Engineer: The target is a PH domain-containing protein from Aphanomyces.

Target sequence: MSIINLDDNVKQGVLYKRGAGGFLKRKNWKRRYFQLNDGELRYYDTTSGVQKGVVRLSTNDFVEIMPRDCYKTGTSASTEWRLAVNTPSRRFFLSASTEYDMYQWADAITRALPASRRILYQMH

Starting binder: EEIPFKVEDMEKIAKGTILKFNINDYEITALNVPFGFPNAKDEEKRERKKKLLLIYFRFLYFILKKEKLKEAMKFIEEVIEWIESQ

Predicted structure:
Amino acid sequence: MSIINLDDNVKQGVLYKRGAGGFLKRKNWKRRYFQLNDGELRYYDTTSGVQKGVVRLSTNDFVEIMPRDCYKTGTSASTEWRLAVNTPSRRFFLSASTEYDMYQWADAITRALPASRRILYQMH
Amino acid sequence: EEIPFKVEDMEKIAKGTILKFNINDYEITALNVPFGFPNAKDEEKRERKKKLLLIYFRFLYFILKKEKLKEAMKFIEEVIEWIESQ
């Protein structure tokens, strides 16, 4: 069975995820295939299907729409339709293909949280 | 089930700090809502704040639609139209 079998996921599809970046280099957006299921947001290399990571959603996590510290990415193929998935220890930056897709991902991730469903906008 | 839709949340835009909507078990919070939004000191900054405000209320509309809350949708649609006209 392929590890990109997506039949049972709450939501799945391509998002750009901001990478950690190289030494002295701008952080790059990487195209990943995401699967949201069982309170986990898993992501895979789109060519090989190898799992590259997972975000295990917990009670203190929240989604931020259009995060202020994320709207410039150099020459990336990512869009302006950005999200942050925030945990106490990390911020994961994602870019959706359209404004509507951003809404759908923000909603899906937020509803997968085990406790209160919080979405944050920072408008300053 | 009724949305706890607080009138004061809609009236707080002019105060410029926090706007919070609770829709069933969903909390949608905007921080640093633009105080004096039509203030045109900096046209680029004004347009950016207008855009972010629209995204906030468009997402709220999207959630209300999924929750099938038609009267709240109509009200938020009017808010969106007002922002677009600014």
């Amino acid at each position: 069975m392929s590890i990109i079998n997506l039949d049972d996921n709450v939501k799945q599809g391509v998002l750009y995820k901001r990478g950690a970046g190289g030494f002295l280099k701008r952080k790059n957006w990487k195209r990943r295939y995401f699967q949201l299921n069982d309170g986990e947001l898993r992501y895979y290399d789109t060519t090989s299907g190898v799992q590259k990571g997972v975000v295990r959603l917990s009670t203190n996590d929240f989604v931020e729409i259009m995060p202020r510290d994320c709207y410039k990415t150099g020459t990336s193929a990512s869009t302006e339709w950005r999200l942050a998935v925030n945990t106490p220890s990390r911020r994961f930056f994602l870019s959706a293909s359209t404004e509507y897709d951003m809404y759908q991902w923000a909603d899906a991730i937020t509803r997968a949280l085990p406790a209160s469903r919080r979405i944050l906008y920072q408008m300053h | 089930e009724e949305i706890p839709f607080k009138v004061e949340d809609m009236e707080k835009i002019a105060k410029g700090t926090i706007l919070k909507f609770n829709i069933n078990d969903y909390e949608i919070t905007a921080l640093n809502v633009p105080f004096g939004f039509p203030n045109a000191k900096d046209e680029e900054k004004r347009e950016r704040k207008k855009k972010l405000l629209l995204i906030y209320f468009r997402f709220l509309y999207f959630i209300l639609k999924k929750e099938k809350l038609k009267e709240a949708m109509k009200f938020i649609e009017e808010v969106i139209e007002w922002i677009e006209s600014q």

Analyst: Every structure and every effect on binding here is computed rather than measured.

Engineer: What does swapping the binder's lysine 68 to glycine do?

Analyst: Computed binding goes down sharply, and the mutant cannot be placed reliably on the target. Lys68 sits in a loop with no lasting target contact, so the interface doesn't explain this. Glycine's flexibility may unsettle the binder's fold. The starting design remains the template, the best design so far.

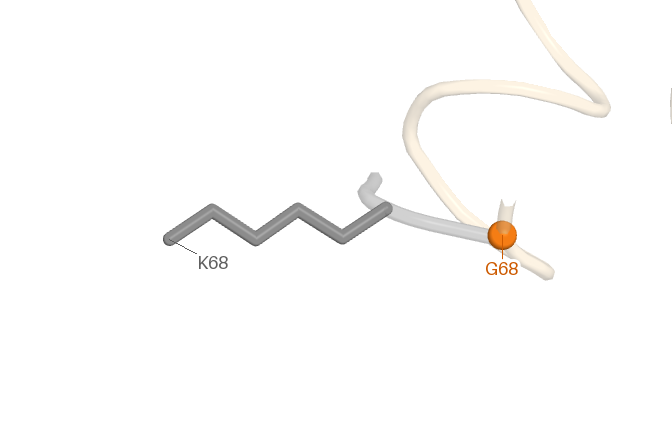
Lysine 68 to glycine, overlaid on the template's pose, with the old side chain gray and the new orange; target residues, blue in close-ups, are too distant to appear. Throughout, dashed lines are the polar contacts of just the one model drawn; the text follows the consensus of the predictions, so the two can differ.

Engineer: What about tyrosine 26 to arginine, in the binder's fourth strand?

Analyst: That is predicted to weaken binding greatly. Tyr26 hydrogen-bonds to the target's Asp107 and lies against its Thr110, Arg111, Arg117 and Ile119. The mutant has no dependable pose, plausibly because it loses the ring and brings a positive charge close to those arginines.

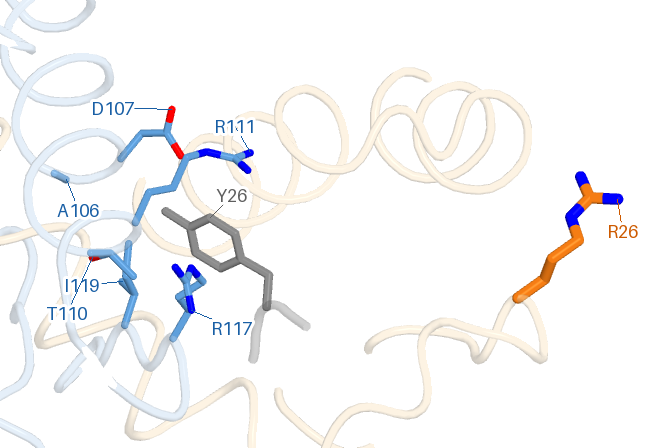
Tyrosine 26 to arginine, overlaid on the template's pose, with target Asp107, Thr110, Arg111, Arg117 and Ile119.

Engineer: And tyrosine 56 to phenylalanine together with arginine 58 to isoleucine?

Analyst: Computed binding goes far down. Both positions are in the binder's first helix, where Tyr56 meets target Tyr121 and Met123, and Arg58 rests against target Tyr103. The swaps remove a hydroxyl and a charge, but with no trustworthy pose, this mutant alone cannot say which matters.

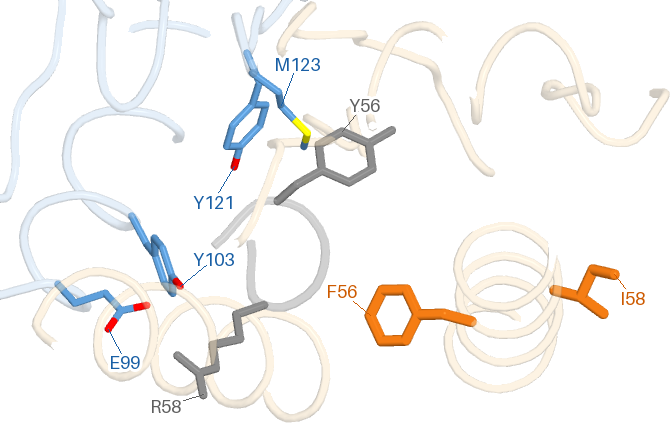
Tyrosine 56 to phenylalanine and arginine 58 to isoleucine, overlaid on the template's pose, with target Glu99, Tyr103, Tyr121 and Met123.

Engineer: How does leucine 53 to glutamine fare in that helix?

Analyst: It is predicted to weaken binding. Leu53 sits against the target's Met123, whereas glutamine only grazes that residue and target Tyr121. A polar amide is probably a poorer partner than leucine for methionine's nonpolar side chain.

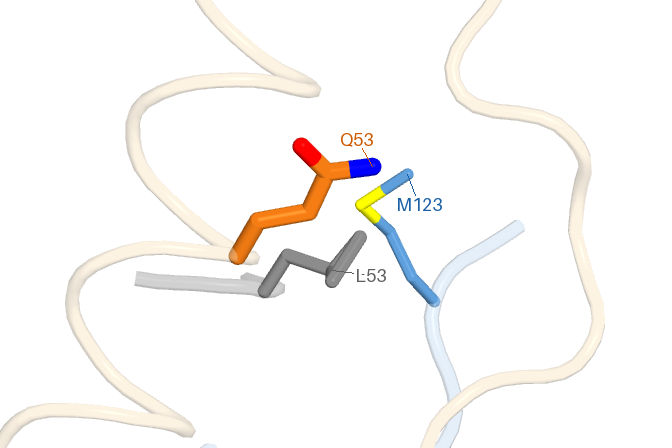
Leucine 53 to glutamine, beside target Met123.

Engineer: What if asparagine 32 to serine comes with isoleucine 55 to tyrosine?

Analyst: Computed binding drops steeply. In a binder loop, Asn32 leans on target His124, while serine just brushes target Gln122. In the helix, the new Tyr55 keeps target Met66 but trades Tyr121 for Trp81 and Glu99. Binder Phe59 gains contact with target Asp107, yet the salt bridge to target Arg117 and the backbone hydrogen bonds to target Ile119 disappear. The bulkier ring may disturb the pairing of binder and target strands, though neither swap is isolated.

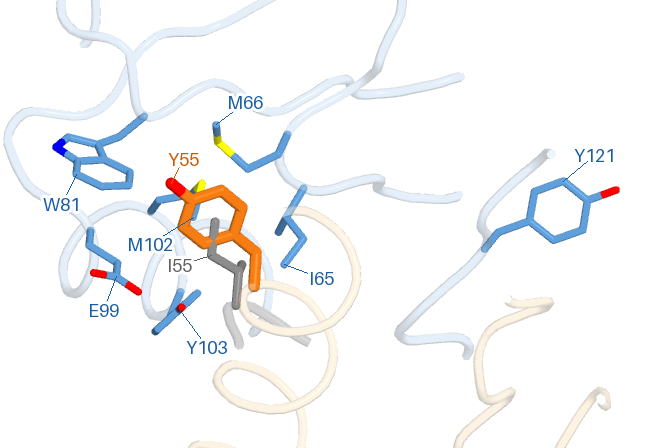
Isoleucine 55 to tyrosine, with target Met66, Trp81, Glu99 and Tyr121 among the surrounding residues.

Engineer: Take aspartate 25 to alanine with tyrosine 26 to leucine.

Analyst: The pair is predicted to weaken binding. Alanine cannot form the salt bridge that the loop residue Asp25 makes with target Arg117, and of the tyrosine's target partners, leucine retains only Ile119. Binder Tyr56 picks up target Ile65 and Gln122, but binder Thr29 loses its backbone bonds to target Ile119 and Tyr121. The original pair may help anchor the strand.

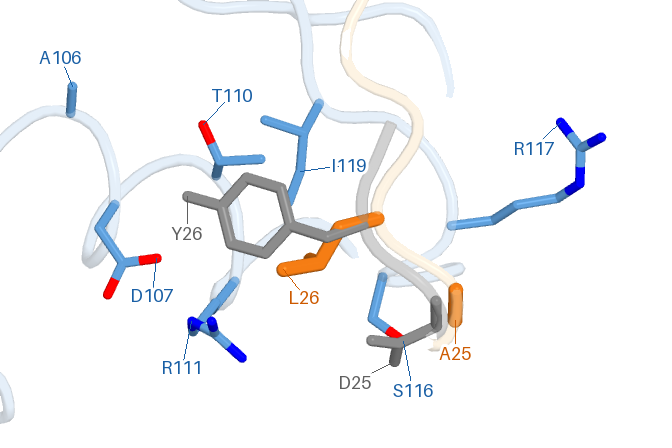
Aspartate 25 to alanine and tyrosine 26 to leucine, with target Asp107, Thr110, Arg111, Arg117 and Ile119.

Engineer: What does tyrosine 56 to phenylalanine do by itself?

Analyst: Computed binding stays about level, so the template is unchanged. The ring still meets target Tyr121 and Met123, suggesting that the hydroxyl is dispensable. Binder Ile28 gains target Ile119, while the binder's Asp25 salt bridge and Leu52 contact lapse. This points to arginine 58 to isoleucine, alone or in combination, as the trouble in the earlier pair.

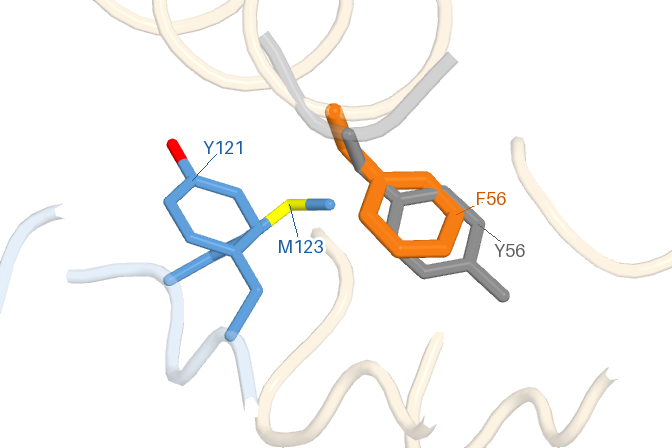
Tyrosine 56 to phenylalanine, beside target Tyr121 and Met123.

Engineer: And leucine 31 to serine, in the fourth strand?

Analyst: Little change in binding is predicted, and the swap is not kept. Leu31 contacts target Leu120 and Gln122, and its backbone bonds to target Tyr121 and Met123. Serine only skims Gln122 and Met123. The contacts don't explain why losing so much is tolerated.

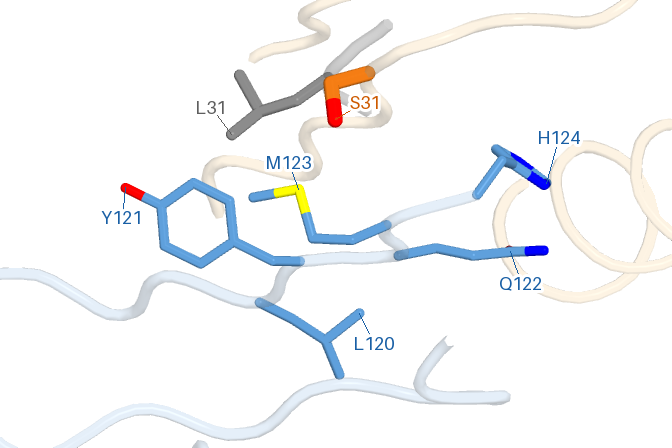
Leucine 31 to serine, alongside target Leu120 through His124.

Engineer: What happens with lysine 65 to aspartate, in the first helix?

Analyst: Computed binding goes down by a wide margin. Neither side chain steadily touches the target, but the neighbouring Lys66 and Glu67 lose their salt bridges to target Asp107 and Arg111, even as binder Lys51 gains target Trp81. Aspartate reverses the charge and suits helices poorly, so it may distort this stretch.

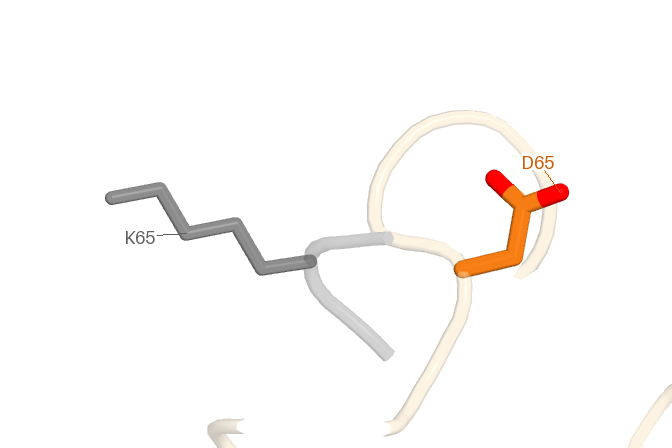
Lysine 65 to aspartate, with the template laid onto the mutant's pose and no target residue near enough to draw.

Engineer: How about alanine 30 to leucine plus phenylalanine 59 to methionine?

Analyst: Together they are predicted to weaken binding. On the strand, Leu30 makes fuller contact with target Tyr121 than alanine does. On the helix, Met59 keeps target Ile65 and Tyr103 but gives up Ala106 and Ile119, and binder Ile63 leaves target Asp107. A broad ring probably fills this nonpolar patch better than a flexible chain, although either swap could be responsible.

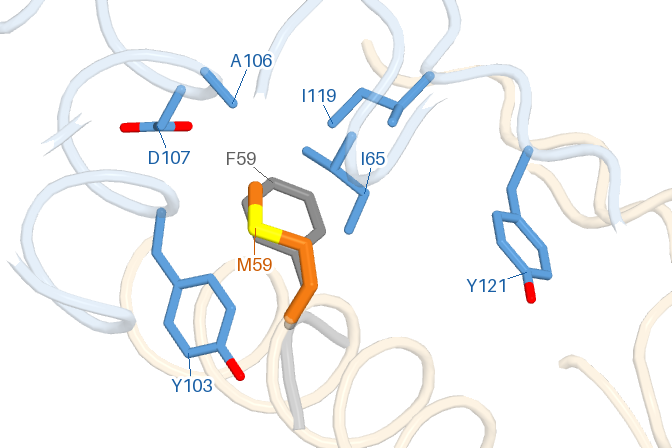
Phenylalanine 59 to methionine, with target Ile65, Tyr103, Ala106, Asp107, Ile119 and Tyr121.

Engineer: What about proline 34 to tyrosine, in the loop after the strand?

Analyst: Computed binding is essentially unchanged, and the template stays. Proline rests on target Met123, tyrosine hardly reaches it, and binder Tyr56 loses it too. Other binder residues surround that methionine, which may make these contacts expendable.

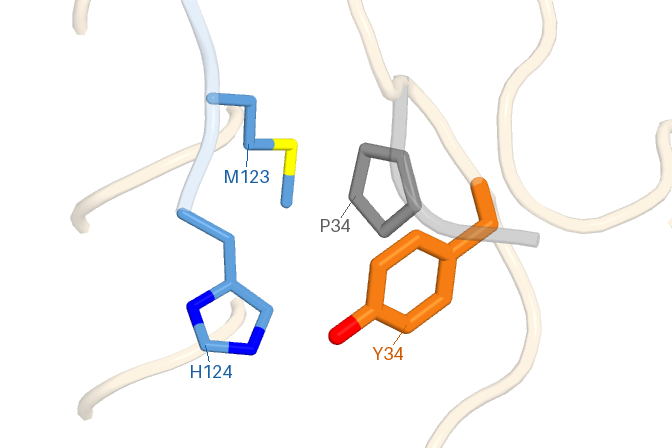
Proline 34 to tyrosine, near target Met123 and His124.

Engineer: Suppose aspartate 25 to glutamate is paired with tyrosine 26 to asparagine.

Analyst: Computed binding goes down. Neither new residue holds a target contact, and the binder shifts. Its Tyr56 finds target Ile65 and the Met66 backbone, but its strand loses the backbone bonds to target Arg117 and Ile119. Keeping the negative charge at 25 seems insufficient when the adjacent ring is gone.

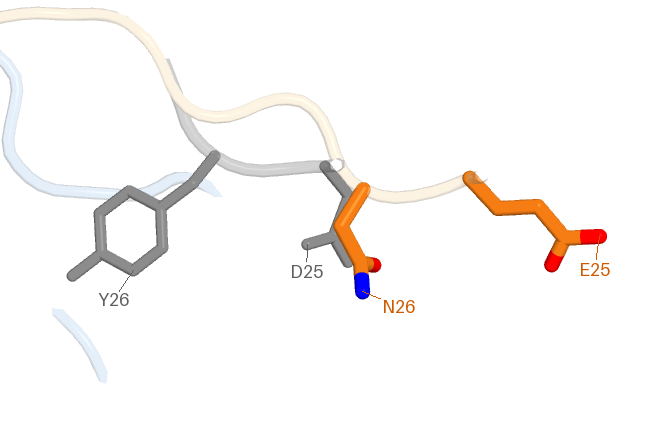
Aspartate 25 to glutamate and tyrosine 26 to asparagine, with the template laid onto the mutant's pose and no target residue in range.

Engineer: And leucine 52 to glutamate, in the first helix?

Analyst: This swap is predicted to strengthen binding, and the mutant becomes the template. Leucine touches only target Met123. Glutamate lies along the target's Tyr121, Met123 and His124, hydrogen-bonds to both the side chain and backbone of His124, and bonds to Tyr121 through its own backbone. Its carbon stem apparently preserves the packing while its carboxylate engages polar groups at the end of the target chain.

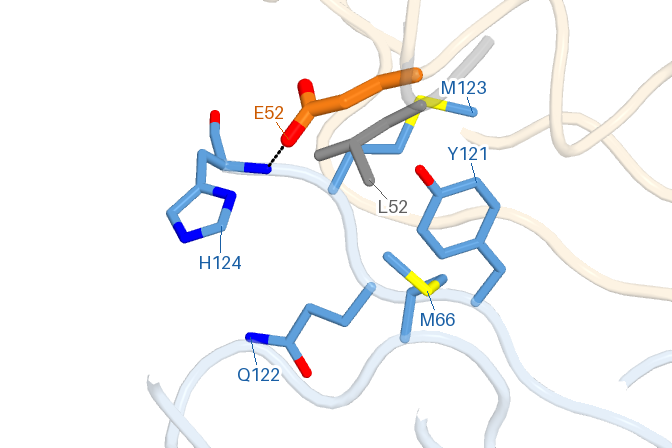
Leucine 52 to glutamate, with target Met66, Tyr121, Gln122, Met123 and His124.

Engineer: On that template, what does glutamate 27 to arginine do?

Analyst: Computed binding falls a long way. The backbone of Glu27, in the fourth strand, pairs with target Arg117 and Ile119. Arginine instead puts a positive charge beside Arg117, and the pose moves. Binder Glu52 gains a salt bridge to target Arg68, but binder Thr29 and Leu31 come off target Leu120. Repulsion is a likely cause, so a side chain can matter even where the backbone makes the bonds.

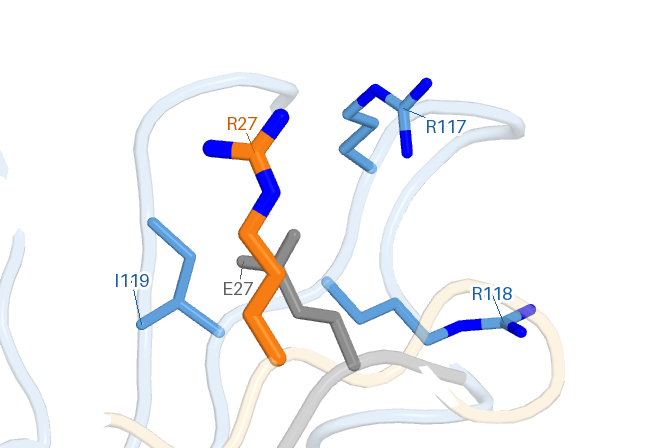
Glutamate 27 to arginine, beside target Arg117, Arg118 and Ile119.

Engineer: What about lysine 12 to methionine with tyrosine 56 to phenylalanine?

Analyst: Computed binding goes up, and both swaps join Glu52 in the template. Position 12, in the second strand, has no lasting target contact before or after, and Phe56 keeps target Tyr121 and Met123. Binder Tyr26 gains a hydrogen bond to target Arg111, binder Ile28 meets target Ile119, and binder Asn32 replaces Pro34 against Met123. Phe56 alone makes little difference on the starting template, so the gain may come from Met12 or from the swaps acting together, perhaps with Glu52.

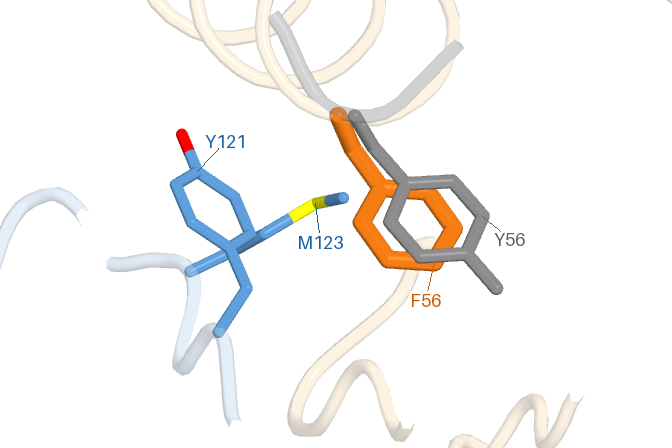
Tyrosine 56 to phenylalanine, with target Tyr121 and Met123.

Engineer: And asparagine 32 to valine with arginine 58 to alanine?

Analyst: They are predicted to weaken binding severely, leaving no credible pose. In the template, Asn32 touches target Met123 and hydrogen-bonds to its backbone, while Arg58 lies against target Tyr103. Valine lacks the amide, and alanine lacks arginine's reach. Either loss could matter.

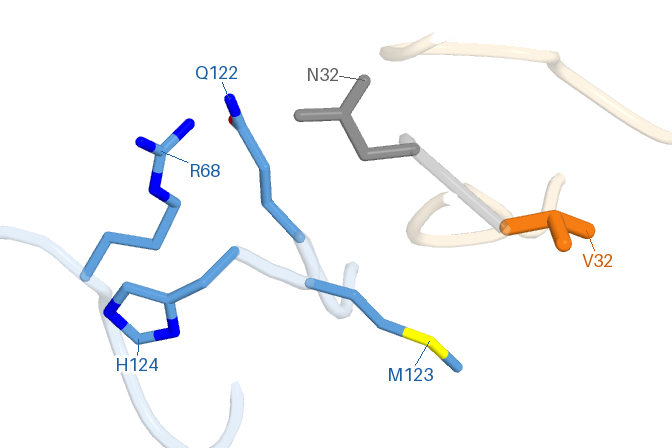
Asparagine 32 to valine, overlaid on the template's pose, with target Arg68, Gln122, Met123 and His124.

Engineer: Which design comes out best overall?

Analyst: The one carrying lysine 12 to methionine, leucine 52 to glutamate and tyrosine 56 to phenylalanine. Its computed binding is above that of the start, and its interface is predicted with confidence.

Final binder: EEIPFKVEDMEMIAKGTILKFNINDYEITALNVPFGFPNAKDEEKRERKKKELLIFFRFLYFILKKEKLKEAMKFIEEVIEWIESQ

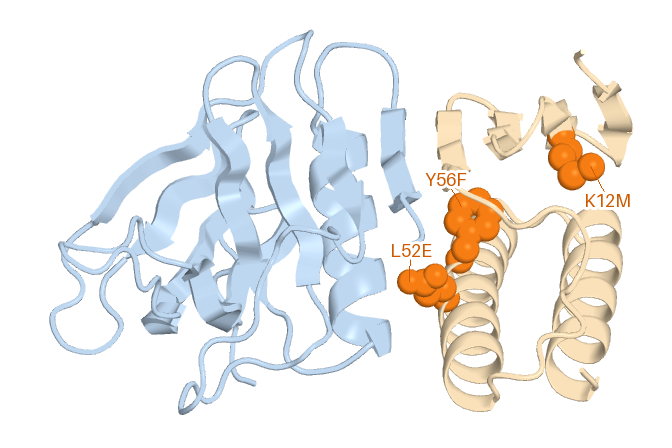
The whole final complex, with the target pale blue, the binder pale orange and the side chains that differ from the start as orange spheres.

Engineer: So what does this target want from a binder?

Analyst: The predictions favor a strand whose backbone, at binder positions 27, 29 and 31, pairs with the target from Arg117 to Met123. They prefer tyrosine at 26, offering a ring and hydrogen bonds to target Asp107 and Arg111, with the acidic Asp25 and Glu27 on either side.

On the binder's helix, they favor glutamate at 52 for target His124, nonpolar leucine at 53 for target Met123, and an aromatic ring at 56 for target Tyr121. Binder Phe59 and Phe62 cover the surface around target Tyr103, while binder Lys51, Lys66 and Glu67 form salt bridges with target Glu80, Asp107 and Arg111. The binder's Asn32, Ile55, Arg58 and Phe59 look worth keeping, though that rests on paired swaps. Positions 31 and 34 appear more tolerant.

The predictions argue against arginine at binder positions 26 or 27, near the target's own arginines. They also disfavor aspartate at 65 and glycine at 68, even though the lysines there make no lasting contact with the target.